# Mutating a helical minibinder against a Flavobacterium DUF4468 protein

The surface covered by the binder was made of strands, loops and a short helical stretch of a DUF4468 domain-containing protein from Flavobacterium. It mixed aromatic and aliphatic side chains with charges of both signs. The binder was a helical miniprotein of 75 residues.

Target sequence: MKRFLHYFLIFSAFSTYAQIKVEVTPNGINPNQIQETIPSMTDERFIELSQMWIAEFSRGESNITEVTANSLTIDAMRDNAFLYRNKGETFLHNIKYQLKISKNGDTYTSSIKILEIYARKVLLESTIADYFLPNGILKEGFEEVKPSLERSLNIILNSYDRYLKTTKS

Starting binder sequence: NANREAYDFLLRLHADDPRGGRRALRALLRQMREERRRNGGRSDEEDDVVEAEIEMVLEELNEQVAAMEAAEQQQ

The predicted pose of the binder on its target:
């Protein structure tokens, strides 16, 4: 019994390790750029790992729109990226997002933004700002949009960060 | 029906925003008409109903926006 309590405490301490968090606001994603340290690697290896990551993570539903010696721009789909409720039913929306990723020595920077929002396969001509009242509060019935979209964006960003930090060169 | 779901959502999202609602519903209507053309003019019955409802709502939104614009001009 005491051994179980010791393992629980160690596990809890490990799980509080620093993680990337972003906020969805009517004006965009905050912070608009994230910087993290990475293991020593060449620019070529950084690009290779980033390409491998998005291919696995997006399950092939991505397009790399720009590659330079030290940077990538990635457009990718995420199904069920956020939700809202209507009359007791939960509705899920898909997004197309863009990642811009650059290496600078022993750090990288990344930025993420929402390009498109879909109700199932139907493209909506709406933006994230449309979900907020002018005072910055979410519209009635859309209160879960912000926290659920934030969870999805954090999953994306932390998946990439962990991949770079844990994959052997 | 995906188009019915999108229509209901946009009405709700833009309930107090006639300009935003008009923009979004025009885009949905355009998208539905393009789908019909790609299908050789074929459409299902529910899509026809949704399209008709959008057209009726757009007529109302056009009048609301025109009234809003007229009021702004008098200011």
């Amino acid at each position: 019994m005491k051994r179980f309590l010791h393992y629980f405490l160690i596990f809890s301490a490990f799980s509080t390790y620093a993680q990337i968090k972003v906020e969805v606001t009517p004006n965009g994603i905050n912070p608009n750029q994230i910087q993290e340290t990475i293991p020593s690697m060449t620019d070529e290896r950084f690009i290779e790992l980033s390409q491998m990551w998005i291919a696995e993570f997006s399950r092939g539903e991505s397009n790399i729109t720009e590659v330079t010696a030290n940077s990538l721009t990635i457009d990718a789909m995420r199904d069920n990226a956020f939700l809202y409720r209507n009359k007791g039913e939960t509705f899920l929306h898909n997004i197309k997002y863009q990642l811009k990723i650059s290496k600078n020595g022993d750090t990288y920077t990344s930025s993420i933004k929402i390009l498109e929002i879909y109700a199932r396969k139907v493209l909506l001509e709406s933006t994230i700002a449309d979900y907020f009242l002018p005072n910055g509060i979410l519209k009635e019935g859309f209160e879960e949009v912000k926290p659920s979209l934030e969870r999805s964006l954090n999953i994306i960003l932390n998946s990439y960060d962990r991949y770079l930090k844990t994959t052997k060169s | 029906n995906a188009n019915r779901e999108a229509y209901d959502f946009l009405l709700r999202l833009h309930a107090d925003d006639p300009r935003g609602g008009r923009r979004a519903l025009r885009a949905l209507l355009r998208q539905m008409r393009e789908e019909r053309r790609r299908n050789g003019g074929r459409s299902d019955e529910e899509d026809d109903v949704v399209e008709a409802e959008i057209e009726m709502v757009l007529e109302e939104l056009n009048e609301q926006v025109a009234a809003m614009e007229a009021a702004e001009q008098q200011q």

Every structure and every effect on binding described here came from calculation, and none was measured. Each mutant was made from, and compared with, the best design so far, called the template.

## Helix 1 opposite Val122 and the target's aromatic residues

Asn3Tyr, near the start of binder helix 1, was predicted to boost binding. The starting design could not be placed on the target with confidence, whereas the mutant had a defined position, with Tyr3 resting against target Val122. An aromatic ring offers a valine much more nonpolar surface than a small amide does, which may have helped fix this end of the helix. The mutant became the template.

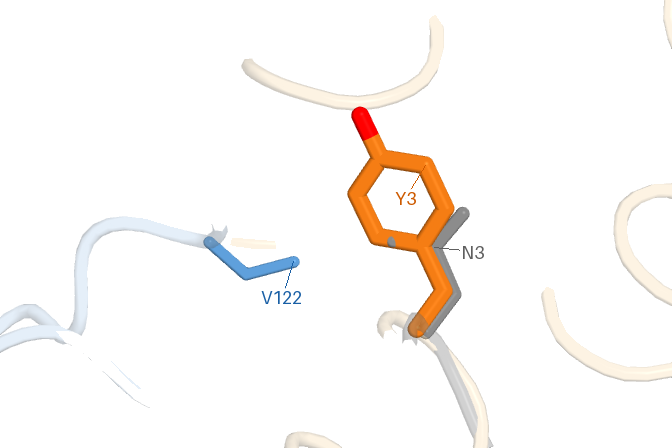
Asn3Tyr is shown beside target Val122, with the old side chain in gray, the new one in orange and the target in blue. Throughout, dashed lines are the polar contacts of just the one model drawn; the discussion ignores those that don't recur across predictions.

Phe9Tyr, further along helix 1, lowered the predicted affinity and was not kept. Binder Phe9 had sat among target Tyr84, His93, Leu124, Tyr131 and Phe142, a largely aromatic cluster. With one hydroxyl added, the calculation no longer found a reliable binding arrangement. The cluster may have lacked room for the longer side chain, or a partner for its polar tip.

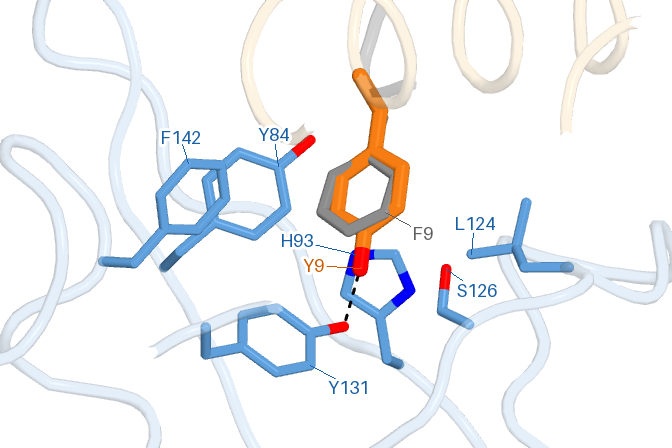
Phe9Tyr is shown with target Tyr84, His93, Leu124, Ser126, Tyr131 and Phe142.

Phe9Ala, at the same position, was favored by the calculation and was carried forward. Alanine gave up the ring's extensive packing and only grazed target Tyr84 and His93, so the contacts alone did not explain the gain. Across the variants tried, the preference ran from alanine through phenylalanine to tyrosine, in order of increasing size. One reading was that a ring crowded this spot, and that a methyl group let the helix settle more comfortably.

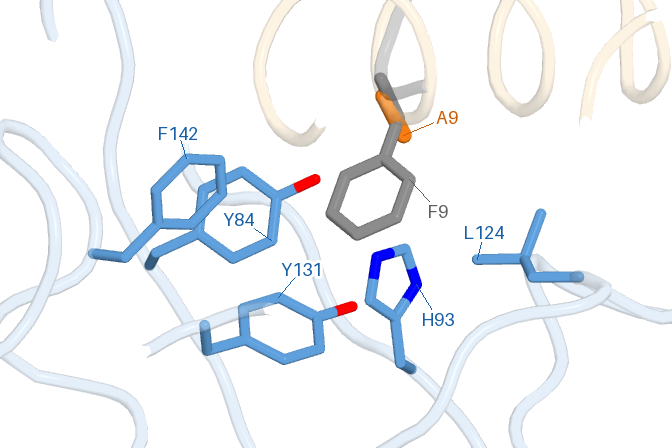
Phe9Ala is shown among target Tyr84, His93, Leu124, Tyr131 and Phe142.

## The target segment from Leu123 to Asp130

Gln31Arg, in binder helix 2, was predicted to destabilize the complex, and glutamine stayed. Gln31 had lain against target Leu123 and formed a hydrogen bond to its backbone. Arginine kept the packing but exchanged the hydrogen bond for a salt bridge with target Glu125. Elsewhere, binder Arg12 left target Phe142 and gained a hydrogen bond to the backbone of Asn86, a salt bridge with Glu89 and contact with Phe91. The new ion pairs, perhaps weakened by surrounding water, apparently did not repay what was lost.

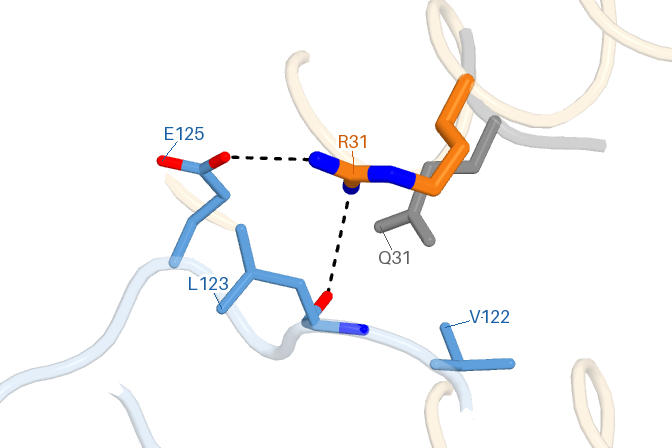
Gln31Arg is shown next to target Val122, Leu123 and Glu125.

With His14Phe, toward the end of helix 1, the predicted affinity was much higher. Histidine had touched only target Asp130, while phenylalanine lay across both Ser126 and Asp130. Binder Ala2 also came against target Arg120, and binder Arg12 moved from target Phe142 to Phe91 and paired with Glu89. Even polar residues present carbon atoms that a ring can cover, and phenylalanine is easier to strip of water than histidine, which could account for the gain. A similar Arg12 shift had accompanied the unfavorable Gln31Arg, so that shift seemed unlikely to be the whole explanation. Phe14 entered the template.

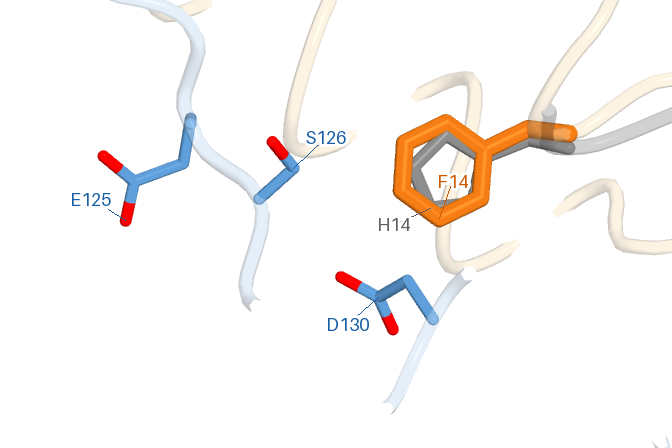
His14Phe is shown with target Glu125, Ser126 and Asp130.

## The acidic residues of helix 1, and helix 3

The charge reversal Glu5Arg was computed to be unfavorable and was dropped. In helix 1, Glu5 had leaned on target Arg120 and formed a salt bridge with it. Arginine turned to other target residues, pairing with Glu89, hydrogen bonding to the backbone of Thr90 and touching Phe91. The result suggested that an acid matched to Arg120 was worth more here than the new interactions of a long, flexible cation.

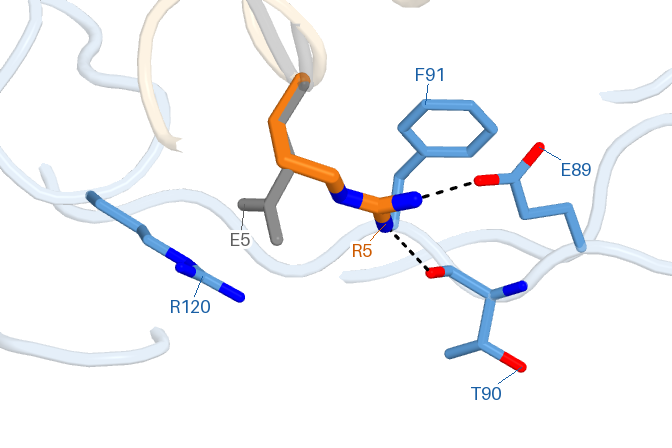
Glu5Arg is shown with target Glu89, Thr90, Phe91 and Arg120.

Asp8Glu, one helical turn further on, left the predicted affinity essentially unchanged. Both acids sat close to target Glu89, so the extra methylene did not remove the meeting of like charges. Binder Arg12 lost a hydrogen bond to target Asn86 at no evident net cost. The template kept Asp8.

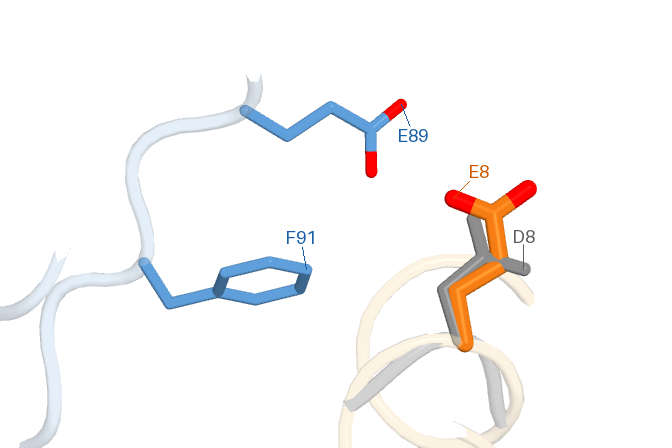
Asp8Glu is shown near target Glu89 and Phe91.

Val49Ala, in binder helix 3, was predicted to stabilize the complex and was adopted. Neither side chain made a lasting contact with the target, and the only change seen elsewhere was again the loss of the hydrogen bond from binder Arg12 to target Asn86. The contacts therefore offered no explanation. An indirect effect on how the binder's helices fitted together was possible, but remained conjecture.

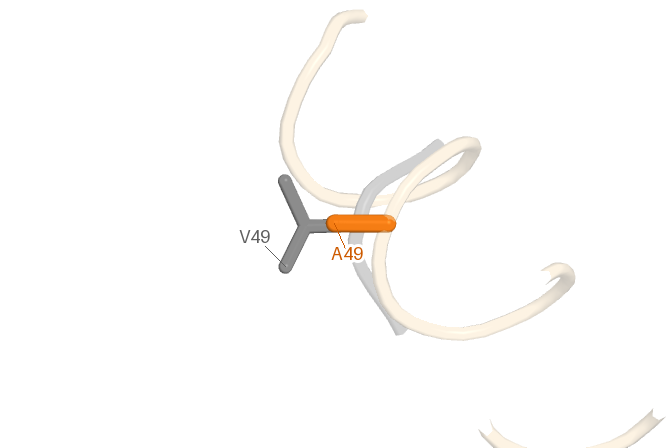
Val49Ala is shown with no target residue near enough to be drawn.

## Binder positions 13 and 14 opposite Asp130

The reversion Phe14His was predicted to diminish binding, so the template was left alone. Histidine still touched target Asp130 but no longer reached Ser126, and binder Arg23 lost its packing against target Glu125. This agreed with the earlier comparison of the two residues and showed that the computed preference for phenylalanine held with Ala49 in place.

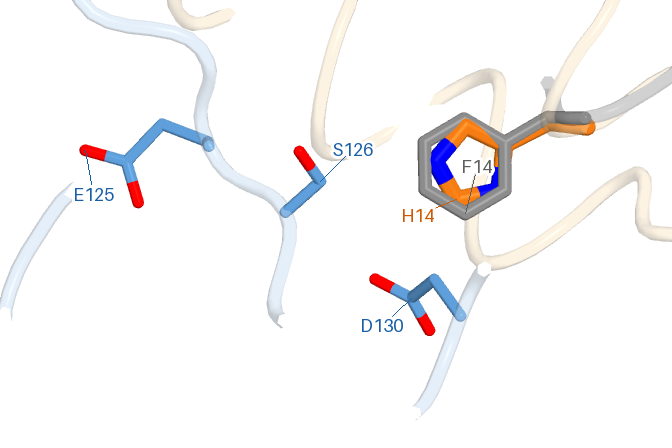
Phe14His is shown beside target Glu125, Ser126 and Asp130.

Phe14Arg was strongly disfavored by the calculation and was discarded. Arginine formed a salt bridge with target Asp130 and a hydrogen bond to the backbone of Glu125. However, the ring's packing over Ser126 and Asp130 disappeared, as did that of binder Arg23 against target Glu125. From phenylalanine to histidine to arginine, the outcome worsened as the side chain grew more polar. This position seemed to reward a flat, nonpolar cover more than a complementary charge, even beside an aspartate.

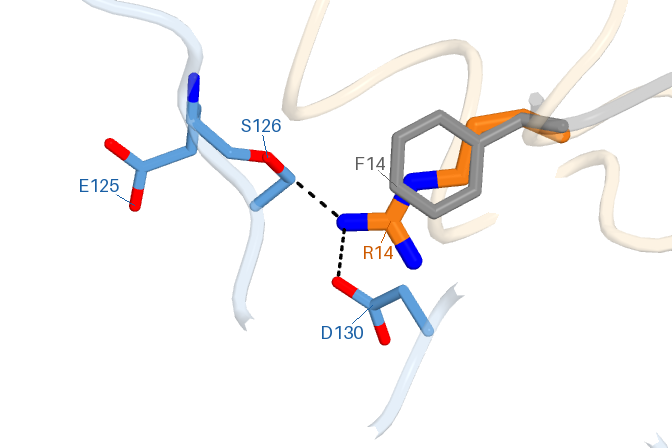
Phe14Arg is shown with target Glu125, Ser126 and Asp130.

At the neighboring position, Leu13Met gave a much lower predicted affinity and was not retained. Binder Leu13 had nestled against target Asp130, Tyr131 and Phe142, with its backbone hydrogen bonded to Lys139. Methionine preserved all of this and also reached target Ser126, while binder Glu5 gained contact with target Phe91. Nothing in these contacts accounted for so large a drop. Branched leucine may have fitted the site more closely than a longer, more flexible chain could.

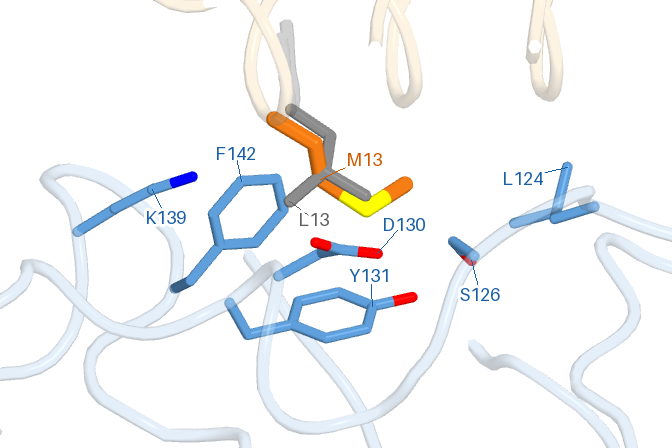
Leu13Met is shown among target Leu124, Ser126, Asp130, Tyr131, Lys139 and Phe142.

Leu13Trp was predicted to destabilize the complex severely, and leucine remained. Where Leu13 had fitted against target Asp130, Tyr131 and Phe142, no contacts could be assigned to tryptophan, because the mutant's position on the target was uncertain. The indole was probably too bulky for the space. As with methionine, being hydrophobic did not appear to be enough.

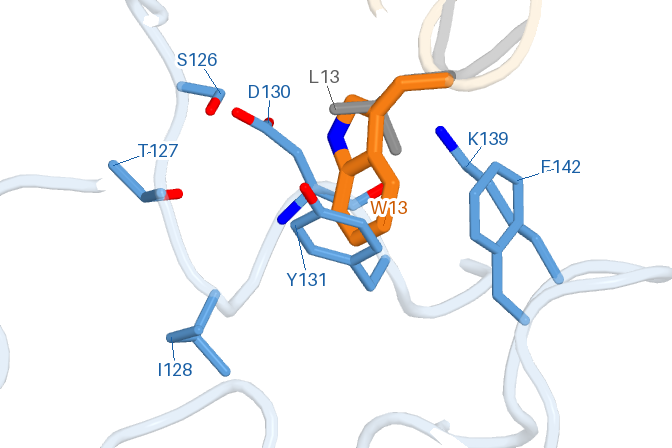
Leu13Trp is overlaid on the template's pose, with target residues including Asp130, Tyr131, Lys139 and Phe142.

## Helix 2 and the two ends of helix 1

Ala24Leu, in binder helix 2, was computed to be highly unfavorable and was set aside. Alanine had only brushed target Glu125, and with leucine the calculation yielded no dependable model of the complex. A light contact need not mean that there is space to fill. The helix may have passed so close to the target loop that a larger, nonpolar side chain ran into it.

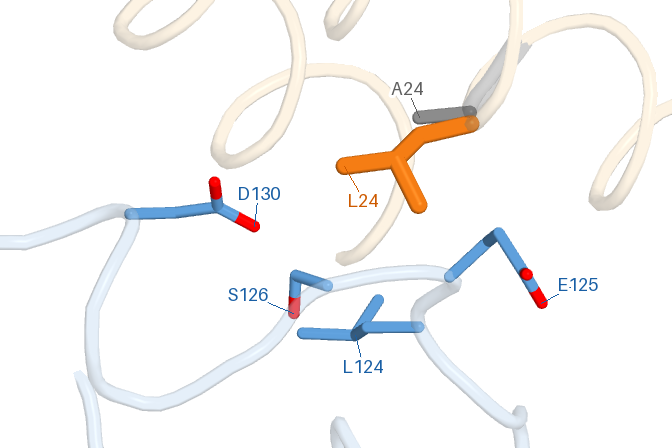
Ala24Leu is overlaid on the template's pose beside target Leu124, Glu125, Ser126 and Asp130.

Asn1Ser made no appreciable difference to predicted binding. The residue lay in the loop preceding helix 1, where asparagine and serine each made only glancing contact with target Arg120. Exchanging small polar residues at a chain end presumably altered little of the interface, and Asn1 was kept.

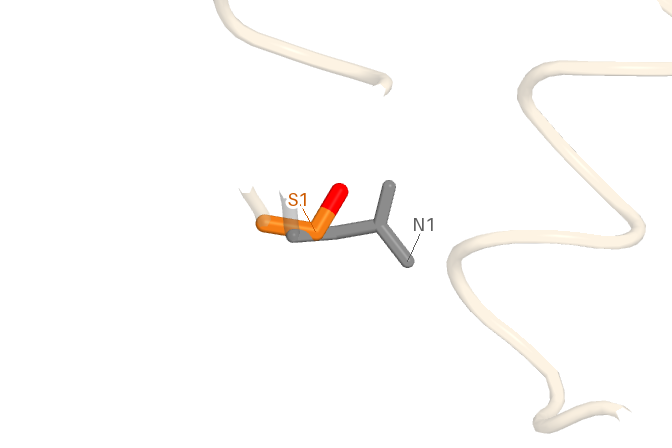
Asn1Ser is shown without target residues, none being close enough to draw.

Tyr3Glu was predicted to diminish binding sharply and was not adopted. The mutation removed the ring that had rested on target Val122, and the binder could no longer be positioned reliably. The starting design, with asparagine here, had shared that uncertainty. Both observations pointed to a need for nonpolar surface opposite the valine, even with the other accepted mutations present.

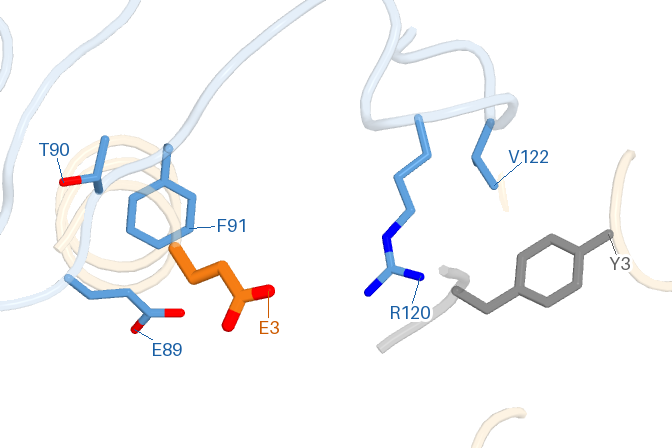
Tyr3Glu is overlaid on the template's pose with target Glu89, Thr90, Phe91, Arg120 and Val122.

The calculation heavily disfavored Leu13Gln, and the template stood. Glutamine kept the contacts with target Asp130 and Tyr131 and the hydrogen bond from its own backbone to Lys139, but lost touch with Phe142. It added a hydrogen bond to target Ser126, and binder Arg12 regained one to target Asn86. These polar gains apparently could not replace leucine's fit against the aromatic rings. Together, the substitutions at position 13 suggested that both shape and nonpolar character mattered.

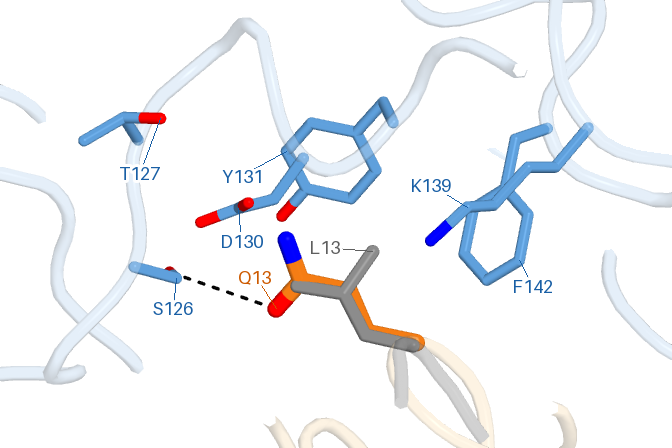
Leu13Gln is shown with target Ser126, Thr127, Asp130, Tyr131, Lys139 and Phe142.

## The whole interface

The best design was Asn3Tyr/Phe9Ala/His14Phe/Val49Ala. Its predicted affinity was much higher than that of the starting design, and its interface was modelled with confidence.

Final binder sequence: NAYREAYDALLRLFADDPRGGRRALRALLRQMREERRRNGGRSDEEDDAVEAEIEMVLEELNEQVAAMEAAEQQQ

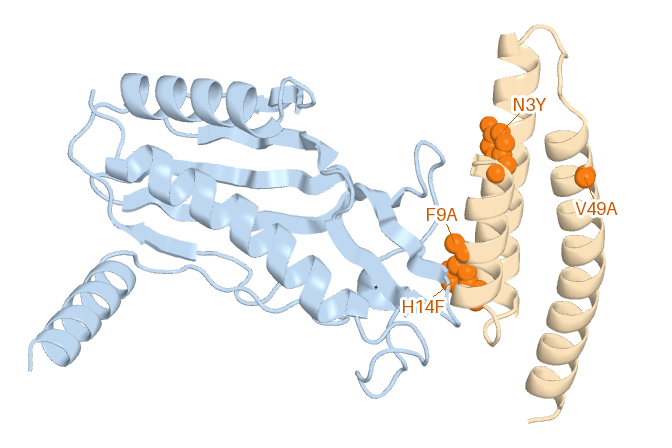
The final complex is shown with the target in pale blue, the binder in pale orange and the side chains that differ from the start as orange spheres.

Helix 1 carried most of the modelled interface. At one end, binder Tyr3 and Ala6 met target Val122, and binder Glu5 paired with target Arg120. In the middle, binder Ala9 and Arg12 lay against target Phe91, with Arg12 also reaching Asn86 and Glu89, while binder Leu10 touched target Leu124. At the other end, Leu13 and Phe14 covered the target surface around Ser126, Asp130, Tyr131 and Phe142. From helix 2, Arg23 and Ala27 rested on target Glu125, Arg23 formed a salt bridge with target Asp130, and Gln31 held the backbone of target Leu123. Binder positions 6, 10, 12, 23 and 27 were never mutated, so their preferences remained untested.

For this target, the predictions favored aromatic rings at binder positions 3 and 14, leucine at 13, an acid at 5 and glutamine at 31. They also favored the small side chain of alanine at positions 9 and 24 and, away from the interface, at 49. Conservative exchanges at positions 1 and 8 were tolerated. The predictions went against added bulk at 9, 13 and 24, against a flexible or polar substitute for Leu13, and against replacing either favored ring with a charge. They also gave no support to trading existing contacts for a new salt bridge: arginine formed one at each of positions 5, 14 and 31, and each time the predicted affinity was lower.